# Fitting a nanobody to a Capnocytophaga alpha/beta hydrolase

Burying a charged side chain costs it the water around it, while an oily one gains from being covered. This site, on an alpha/beta hydrolase family protein from Capnocytophaga, poses both problems: its helices and loops mix arginines and lysines with leucines and aromatic rings.

Target sequence (possibly a single domain): MNIKDNLSIYLMPGMAASPKIFERLQFPNNFRVHLLDWITPEKEESLAHYAGRIAVAITEPSPVLLGVSFGGIIVQEIAKQLNDYRKIVLISSVKTQYELPKKMLLARYTNLHKLLPTRTISDLEFWKRFSFSELMTKRIALYEKYIGMRSPAYLDWSIDRIVNWQQKEPLPHTVHIHGDKDPVFPIQYIKNAIVVKNGTHIMIINRYKWFNENLLNILQSN

Starting nanobody: QVQLVESGGSLVQPGGSLRLSCAASGRTSILKGMGWFRQAPGKEREFVAAINLKDGEINYADSAKGRFTLSRDNTKNTVYLQMNSLKPDDTAVYYCAADKDVPVDVEYGEFDYWGQGTQVTVSS

Folding the sequences together gives this model.
Amino acid sequence: MNIKDNLSIYLMPGMAASPKIFERLQFPNNFRVHLLDWITPEKEESLAHYAGRIAVAITEPSPVLLGVSFGGIIVQEIAKQLNDYRKIVLISSVKTQYELPKKMLLARYTNLHKLLPTRTISDLEFWKRFSFSELMTKRIALYEKYIGMRSPAYLDWSIDRIVNWQQKEPLPHTVHIHGDKDPVFPIQYIKNAIVVKNGTHIMIINRYKWFNENLLNILQSN
Amino acid sequence: QVQLVESGGSLVQPGGSLRLSCAASGRTSILKGMGWFRQAPGKEREFVAAINLKDGEINYADSAKGRFTLSRDNTKNTVYLQMNSLKPDDTAVYYCAADKDVPVDVEYGEFDYWGQGTQVTVSS
């Protein structure tokens, strides 16, 4: 990839996250930066069909596709439907089903994930009112602006599609950036990633300086 | 462009008190946050307390809350950490840190500038 060329890059946020998670990232002026967002899934919509609906927004040739967490799974499903793409960048995500943690694989066979109380999980005002820690209350308020779609139907759909995602091989031209302190996708299951020391699952937000210092070089590497 | 110098680290008995000081020099007008971190031998550096220089909001780690008080002078060039009821677990090198941006999450965020640290030892 040559930094001198005009570049189209599409950014997909993680589950329940707003594209505002990317607001502190800095790109050179010759990049065309596009923010993708979640749309309401149709009832029982397949991941491939859903990715195709998101892909309608991708109109420029040879795009770079960047996805965070579940957004990383989405951009991989989009890439399978494109005639051409330049690079896939995964942040705090997975590039095969074998990188999913054992608890998610167990949930796939038991369907216990369908018992999750997504109505309670989605209620930010409940958590703000009943927080037992002042620091927890401030942290909820700090990250509230980065939360997007969180309806129970969306969360149920998202969790089910992650748990049941089946991809055996990484897609070509994939670069994976992962934190060694990520509790959602633990580093022990991740192969061949650029490791961000002390990076967490939300490092795109709280380690944005690392990405501003390193992402351009990563995009330039072949 | 900004230099941070800590002082006040010492040996103290359990239950004692210390006051740490961090003086900022250079282009201090660009700073929007200042705070304290600590690192015990063999452990990762951890957040202690920080202040948002724009609005004065102060955040404390759970381990510090109720015992430590962060303050600043009127010039905004110096911050203090008053440490009371010290325990052996508080033994660490304490680092002052400062940032050009308001940190998104002070516990997990990155700070641009760091001091060289001051040793606090609480005897058992």
């Amino acid at each position: 990839m040559n930094i001198k060329d005009n570049l189209s890059i599409y950014l997909m946020p993680g589950m329940a996250a707003s594209p505002k998670i990317f607001e502190r990232l800095q790109f050179p002026n010759n990049f065309r930066v596009h923010l993708l967002d979640w749309i309401t899934p149709e009832k029982e919509e397949s991941l491939a069909h859903y990715a195709g609906r998101i892909a309608v927004a991708i109109t420029e040739p040879s795009p770079v596709l960047l996805g965070v967490s579940f957004g990383g799974i989405i951009v991989q499903e989009i890439a399978k439907q494109l005639n051409d793409y330049r690079k896939i960048v995964l942040i705090s995500s997975v590039k095969t089903q074998y990188e999913l943690p054992k608890k998610m694989l167990l949930a796939r066979y038991t369907n216990l994930h369908k018992l999750l109380p997504t109505r309670t999980i989605s209620d930010l005002e409940f958590w703000k009112r009943f927080s037992f820690s002042e620091l927890m209350t401030k942290r909820i308020a700090l990250y509230e602006k980065y939360i997007g779609m969180r309806s129970p139907a969306y969360l149920d759909w998202s969790i089910d599609r992650i748990v049941n995602w089946q991809q055996k091989e990484p897609l070509p031209h994939t670069v994976h950036i992962h934190g060694d302190k990520d509790p959602v996708f633990p580093i022990q299951y991740i192969k061949n990633a650029i490791v961000v020391k002390n990076g967490t699952h939300i490092m795109i937000i709280n380690r944005y300086k690392w990405f501003n210092e390193n992402l351009l070089n990563i995009l330039q590497s072949n | 462009q900004v230099q941070l110098v800590e002082s006040g680290g010492s040996l103290v008995q359990p239950g004692g008190s210390l006051r740490l000081s961090c003086a900022a020099s250079g282009r201090t007008s660009i700073l929007k946050g200042m705070g304290w971190f600590r690192q015990a031998p063999g452990k990762e550096r951890e957040f202690v307390a920080a202040i948002n220089l724009k609005d004065g909001e102060i955040n404390y780690a759970d381990s510090a809350k109720g015992r430590f008080t962060l303050s600043r002078d009127n010039t905004k060039n110096t911050v203090y950490l008053q440490m009371n009821s010290l325990k052996p677990d508080d033994t660490a090198v304490y680092y002052c840190a400062a940032d050009k941006d308001v940190p998104v999450d002070v516990e997990y965020g990155e700070f641009d500038y760091w001091g060289q640290g001051t040793q606090v030892t609480v005897s058992s």

All structures and binding outcomes here are computed, not measured. Numbering runs sequentially along each chain, without an antibody numbering scheme. Residues belong to the nanobody unless marked as the target's.

Each round modifies the running best, initially the starting nanobody. That design has no reliable pose on the target, so its residues have no assignable contacts.

## Side chains of CDR3 and CDR2

Round 1. E57Q+V104I+D105V removes an acid from CDR2, and in CDR3 enlarges a valine and removes another acid. Should we worry about binding?

Prediction: Yes, it worsens. The pose stays uncertain, and no single change can be blamed.

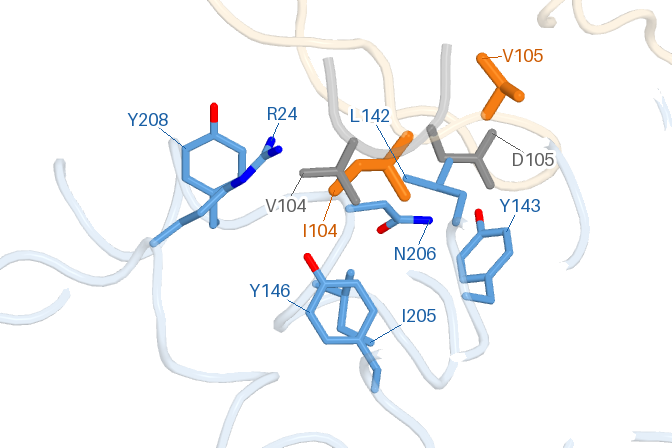
V104I and D105V near the target's Leu142, Tyr143 and Tyr146, with old side chains gray, new ones orange and target residues blue. In every panel, a dashed line is a polar contact in that particular model; a bond that most other predictions lack is treated as absent in the text.

Round 2. D101L+D112L replaces two CDR3 aspartates with leucines. Is this harmful or helpful?

Prediction: Harmful. No dependable pose emerges; losing negative charge may be a poor trade beside so many basic residues.

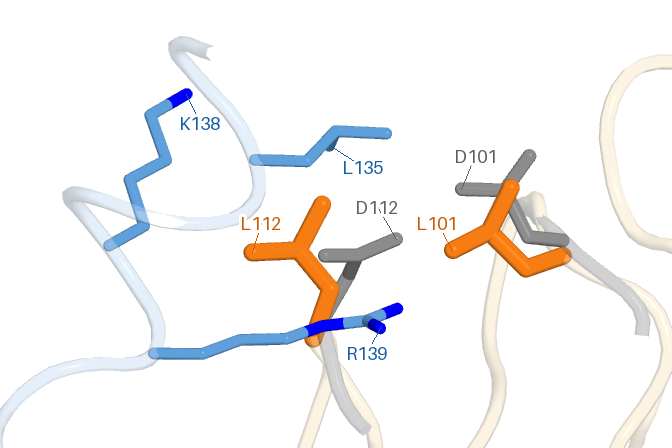
D101L+D112L with the target's Leu135, Lys138 and Arg139, the old binder overlaid on the new pose.

Round 3. V104D puts an acid in place of a CDR3 valine. Does it cost any binding?

Prediction: Yes, binding suffers. Placement remains unclear, but extra negative charge apparently does not help just anywhere.

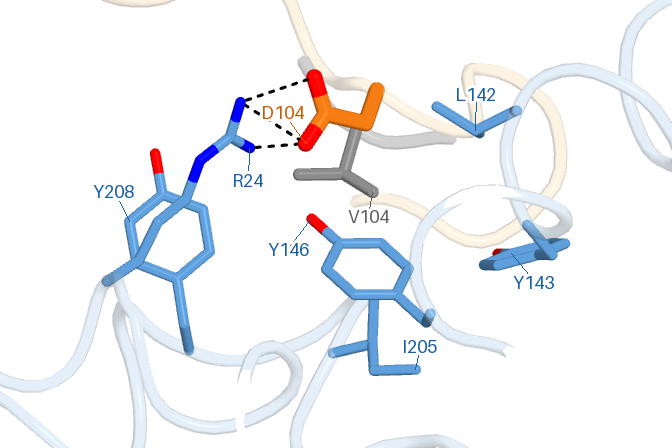
V104D with the target's Arg24, Tyr143 and Tyr146.

Round 4. Y108G strips an aromatic side chain from CDR3. Is that cause for concern?

Prediction: Yes, binding weakens, still without a settled pose. Glycine offers less surface and may loosen the loop.

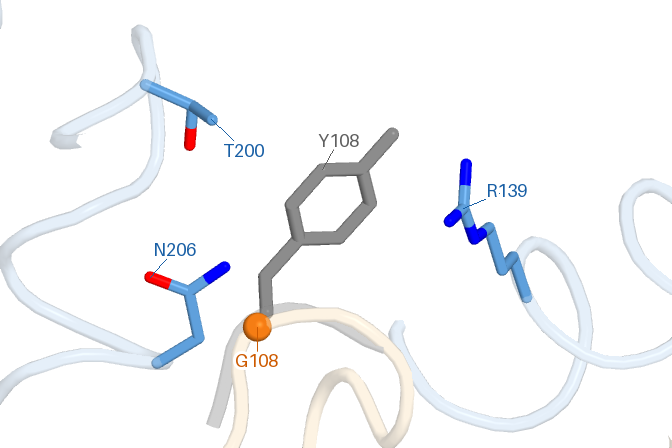
Y108G with the target's Arg139, Thr200 and Asn206.

Round 5. E110R reverses a CDR3 charge. Does it hurt or help?

Prediction: It hurts. No contacts can be trusted, though repulsion from the basic site is plausible.

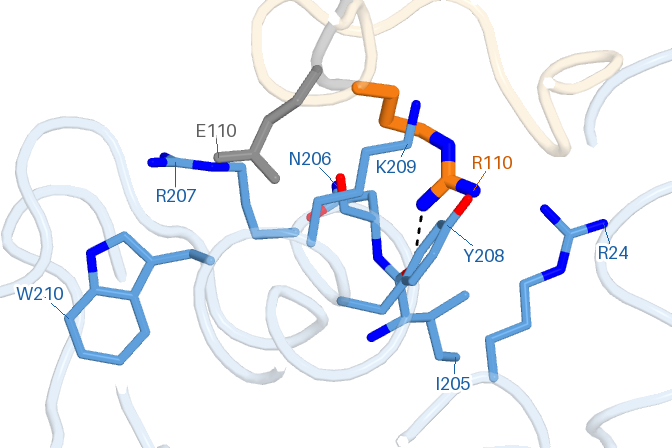
E110R with the target's Arg207, Tyr208 and Lys209.

Round 6. D105T exchanges an aspartate for a neutral polar residue. Is there a price in binding?

Prediction: Yes, some is lost. The pose is unresolved, but a hydroxyl may be unable to replace the charge.

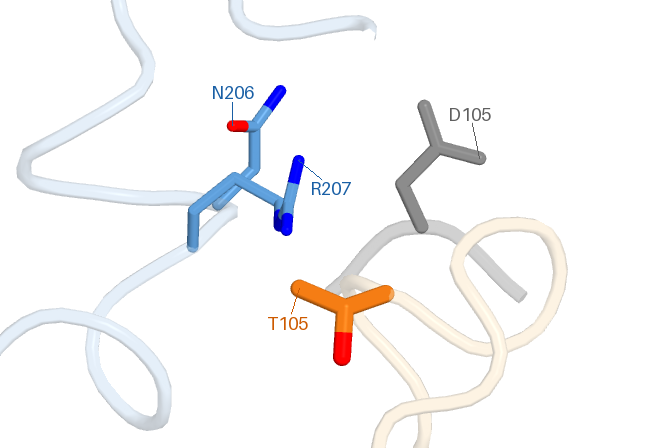
D105T with the target's Asn206 and Arg207, the old binder overlaid on the new pose.

Round 7. D99N+D112N turns two CDR3 acids into amides. Should we be uneasy?

Prediction: Yes, binding declines, with no firm placement. Asparagine nearly preserves aspartate's shape, which points to charge mattering at one or both positions.

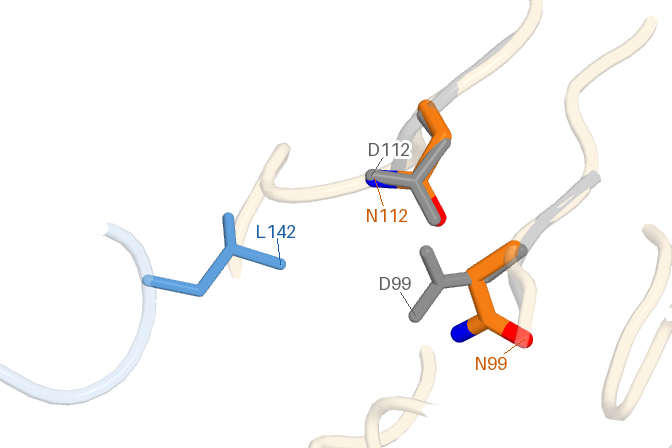
D99N+D112N with the target's Leu142, the old binder overlaid on the new pose.

Round 8. D99S+D101Q+E107D neutralizes two CDR3 acids and shortens a third. Harmful or helpful?

Prediction: Harmful. Without a credible pose, lost charge is only a possible explanation.

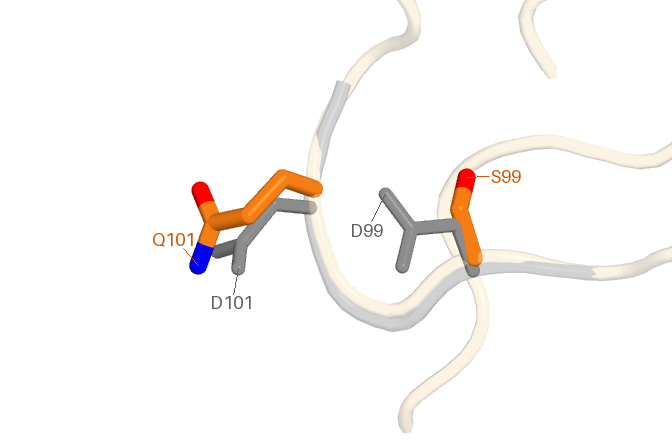
D99S and D101Q, the old binder overlaid on the new pose, with no target residue close enough to draw.

Round 9. D105P+G109Y+E110H replaces two CDR3 acids and puts a ring where glycine was. Does binding pay for it?

Prediction: Yes, it drops. The pose remains doubtful, and effects of charge and loop shape cannot be separated.

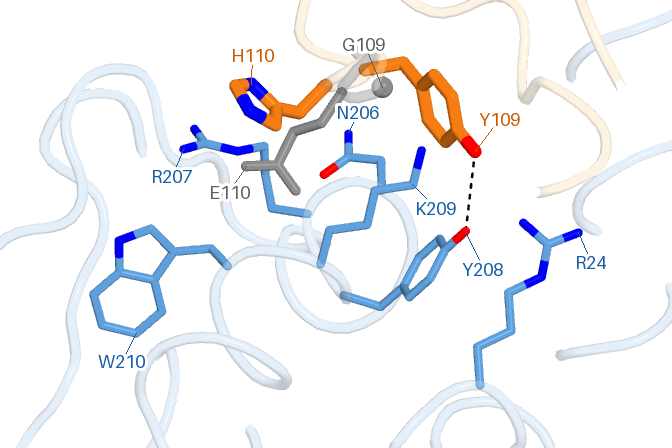
G109Y and E110H with the target's Asn206, Arg207 and Lys209.

Round 10. E107Y+E110D makes one CDR3 glutamate aromatic and shortens another. Should we fear for binding?

Prediction: No, it improves, and this becomes the running best. In a now credible pose, Tyr107 rests against the target's Leu135 and Arg139. Asp110 lies against the target's Arg207, forming a salt bridge, and makes a backbone hydrogen bond to the target's Lys209. Added ring surface and a better-placed acid could both contribute.

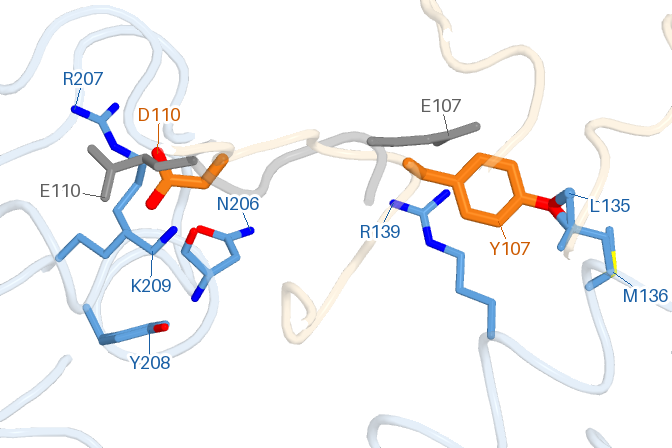
E107Y+E110D with the target's Leu135, Arg139, Arg207 and Lys209.

## CDR3 backbone contacts and their neighbors

Round 11. V102E changes a valine whose contact is a backbone hydrogen bond to the target's Arg24. Does it harm or help the complex?

Prediction: Neither; it is roughly neutral and is not kept. Glu102 retains that bond and adds a backbone bond to the target's Tyr208. Asp101 gains a backbone bond to the target's Lys209 and Val104 meets the target's Tyr208, but Asp99 loses its salt bridge to that lysine. Gains and losses may cancel.

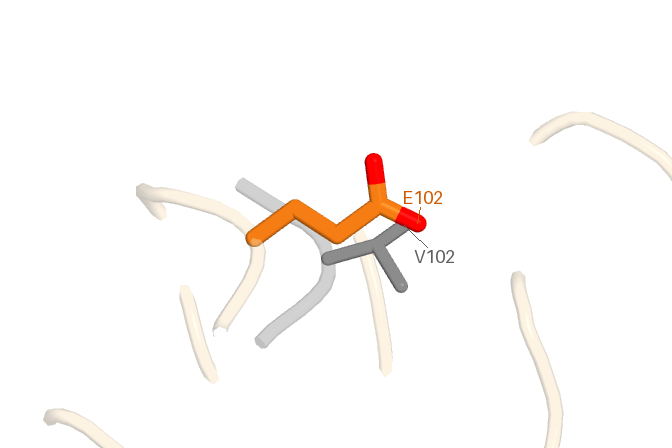
V102E, with no target residue close enough to draw.

Round 12. V102P puts proline at the same position, where valine bonds to the target's Arg24. Does it cost anything?

Prediction: No, binding gains, and Pro102 joins the running best. Contacts rearrange as they did with glutamate, and Tyr107 also reaches the target's Lys138. Such similar contacts suggest another advantage: proline may hold the loop in its bound shape.

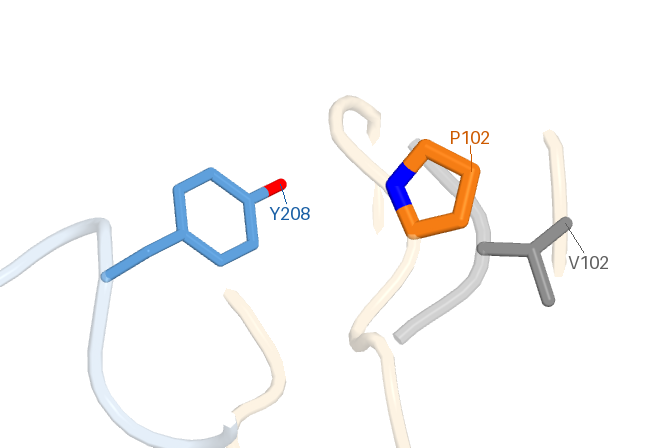
V102P with the target's Tyr208.

Round 13. D101R+Y108W alters two contacting residues. Asp101 makes a backbone bond to the target's Lys209, while Tyr108 lies against the target's Asn206 and Arg207 and hydrogen-bonds to the backbone of its Asn198. Should we worry?

Prediction: Yes, binding is far worse, and the pose becomes unreliable. Arginine may be repelled, or tryptophan, bulkier and lacking tyrosine's hydroxyl, may not fit.

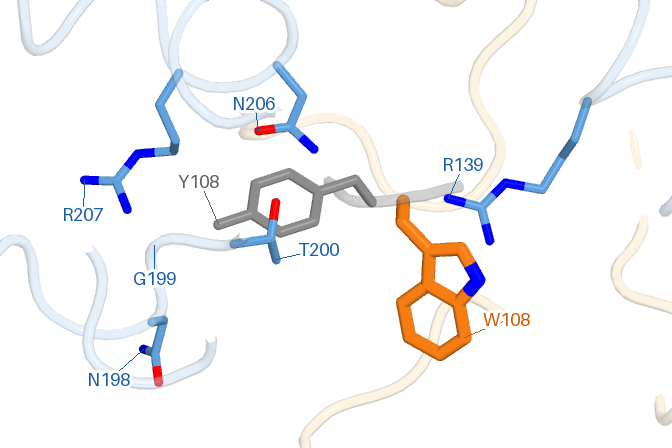
Y108W with the target's Asn198, Asn206 and Arg207, the variant overlaid on the earlier pose.

## CDR1, CDR2 and position 107

Round 14. G33A adds a methyl group to a CDR1 residue with no steady hold on the target. Is it harmful or helpful?

Prediction: Very harmful. Ala33 makes no lasting contact either. Asp99 regains its salt bridge to the target's Lys209, while Pro102 loses its bond to the target's Tyr208. These shifts do not explain so large a drop.

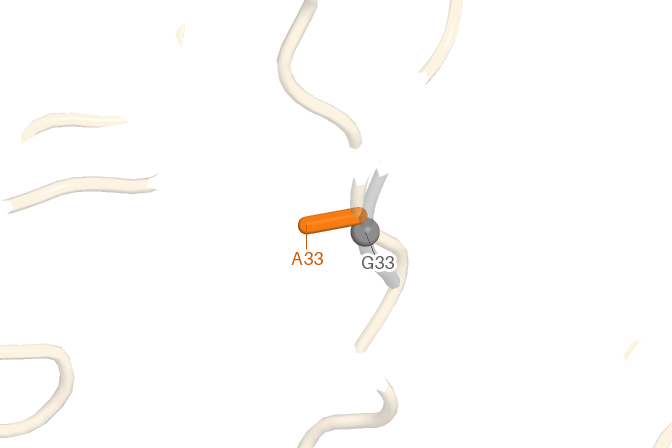
G33A, with no target residue close enough to draw.

Round 15. E57R reverses the charge of a CDR2 residue that has no consistent target contact. Is any binding sacrificed?

Prediction: Yes, a great deal, and the pose is no longer trustworthy. No direct contact at this position accounts for the loss.

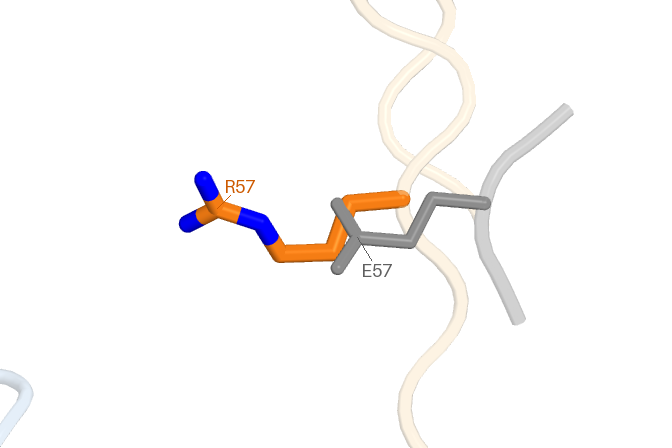
E57R, with no target residue close enough to draw.

Round 16. N52R+E57R+Y107E places arginines at two CDR2 positions lacking stable target contacts. It also replaces the tyrosine lying against the target's Leu135, Lys138, Arg139 and Leu142. Is concern warranted?

Prediction: Yes, binding falls sharply, leaving no convincing pose. Lost ring packing or the added arginines might be responsible.

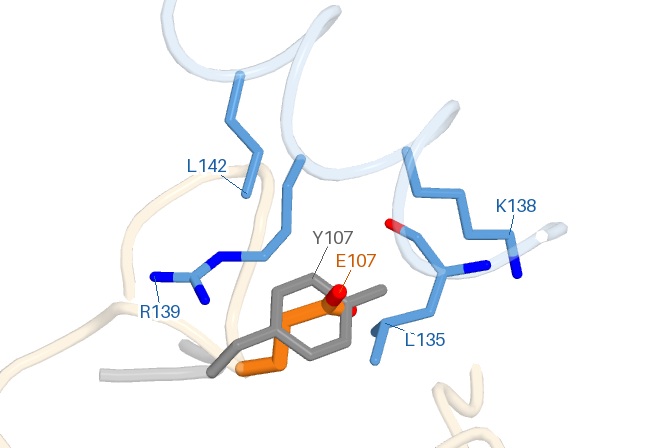
Y107E with the target's Leu135, Lys138, Arg139 and Leu142, the variant overlaid on the earlier pose.

Round 17. G33A+E57R+Y107E changes Gly33 and Glu57, neither in steady contact, along with Tyr107, which covers the target's Leu135, Lys138, Arg139 and Leu142. Does this hurt or help?

Prediction: It helps, and becomes the running best. The pose shifts. Arg57 settles against the target's Leu142 and Glu107 forms a salt bridge with the target's Arg139, while Ala33 still has no steady contact.

Asp99 pairs with the target's Lys209 again, and Asp101 gains a salt bridge to the target's Arg24 and a backbone bond to its Tyr208. Lost are the Lys65 salt bridge to the target's Glu134, the Pro102 bond to its Tyr208 and the Val104 contact with its Arg24.

G33A and E57R each fare badly alone, so the changes seem to depend on one another, perhaps through the shifted pose.

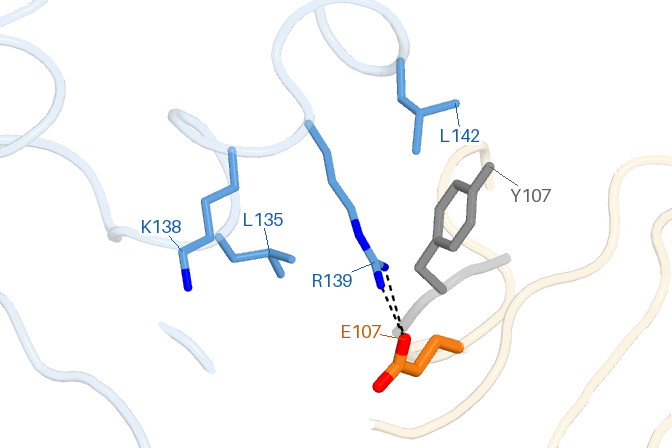
Y107E with the target's Leu135, Lys138, Arg139 and Leu142.

## The whole interface

The best design overall comes from round 17. It has a confidently modelled interface and is predicted to bind far better than the start. It carries G33A+E57R+V102P+E110D, with position 107 back to its original glutamate.

Final nanobody: QVQLVESGGSLVQPGGSLRLSCAASGRTSILKAMGWFRQAPGKEREFVAAINLKDGRINYADSAKGRFTLSRDNTKNTVYLQMNSLKPDDTAVYYCAADKDPPVDVEYGDFDYWGQGTQVTVSS

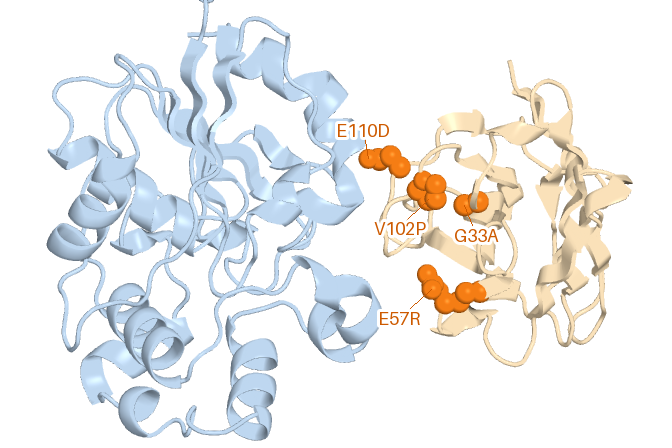
The final complex, with the target pale blue, the binder pale orange and side chains that differ from the start as orange spheres.

## What this target wants

The predictions favor an acidic CDR3 whose charges have specific partners. Asp99 and Asp112 pair with the target's Lys209, Asp101 with its Arg24, Asp110 with its Arg207, and Asp105 and Glu107 with its Arg139. Position 107 also accommodates tyrosine in the earlier pose.

Between these acids, the models favor nonpolar and aromatic surfaces: Val104 against the target's Tyr143 and Tyr146, Pro103 against its Asn206 and Tyr208, and Tyr108 against its Leu135, Thr200 and Asn206. Proline suits position 102, which bonds through its backbone. Outside CDR3, Arg57 covers the target's Leu142, and framework Glu44 touches its Lys197.

The predictions argue against neutralizing or reversing the acids at 99, 101, 105, 110 and 112, placing an acid at 104, or stripping the ring from 108. Much of that evidence comes from uncertain poses or combined changes. Ala33 and Arg57 are favored only together, alongside Glu107, so avoid introducing either alone.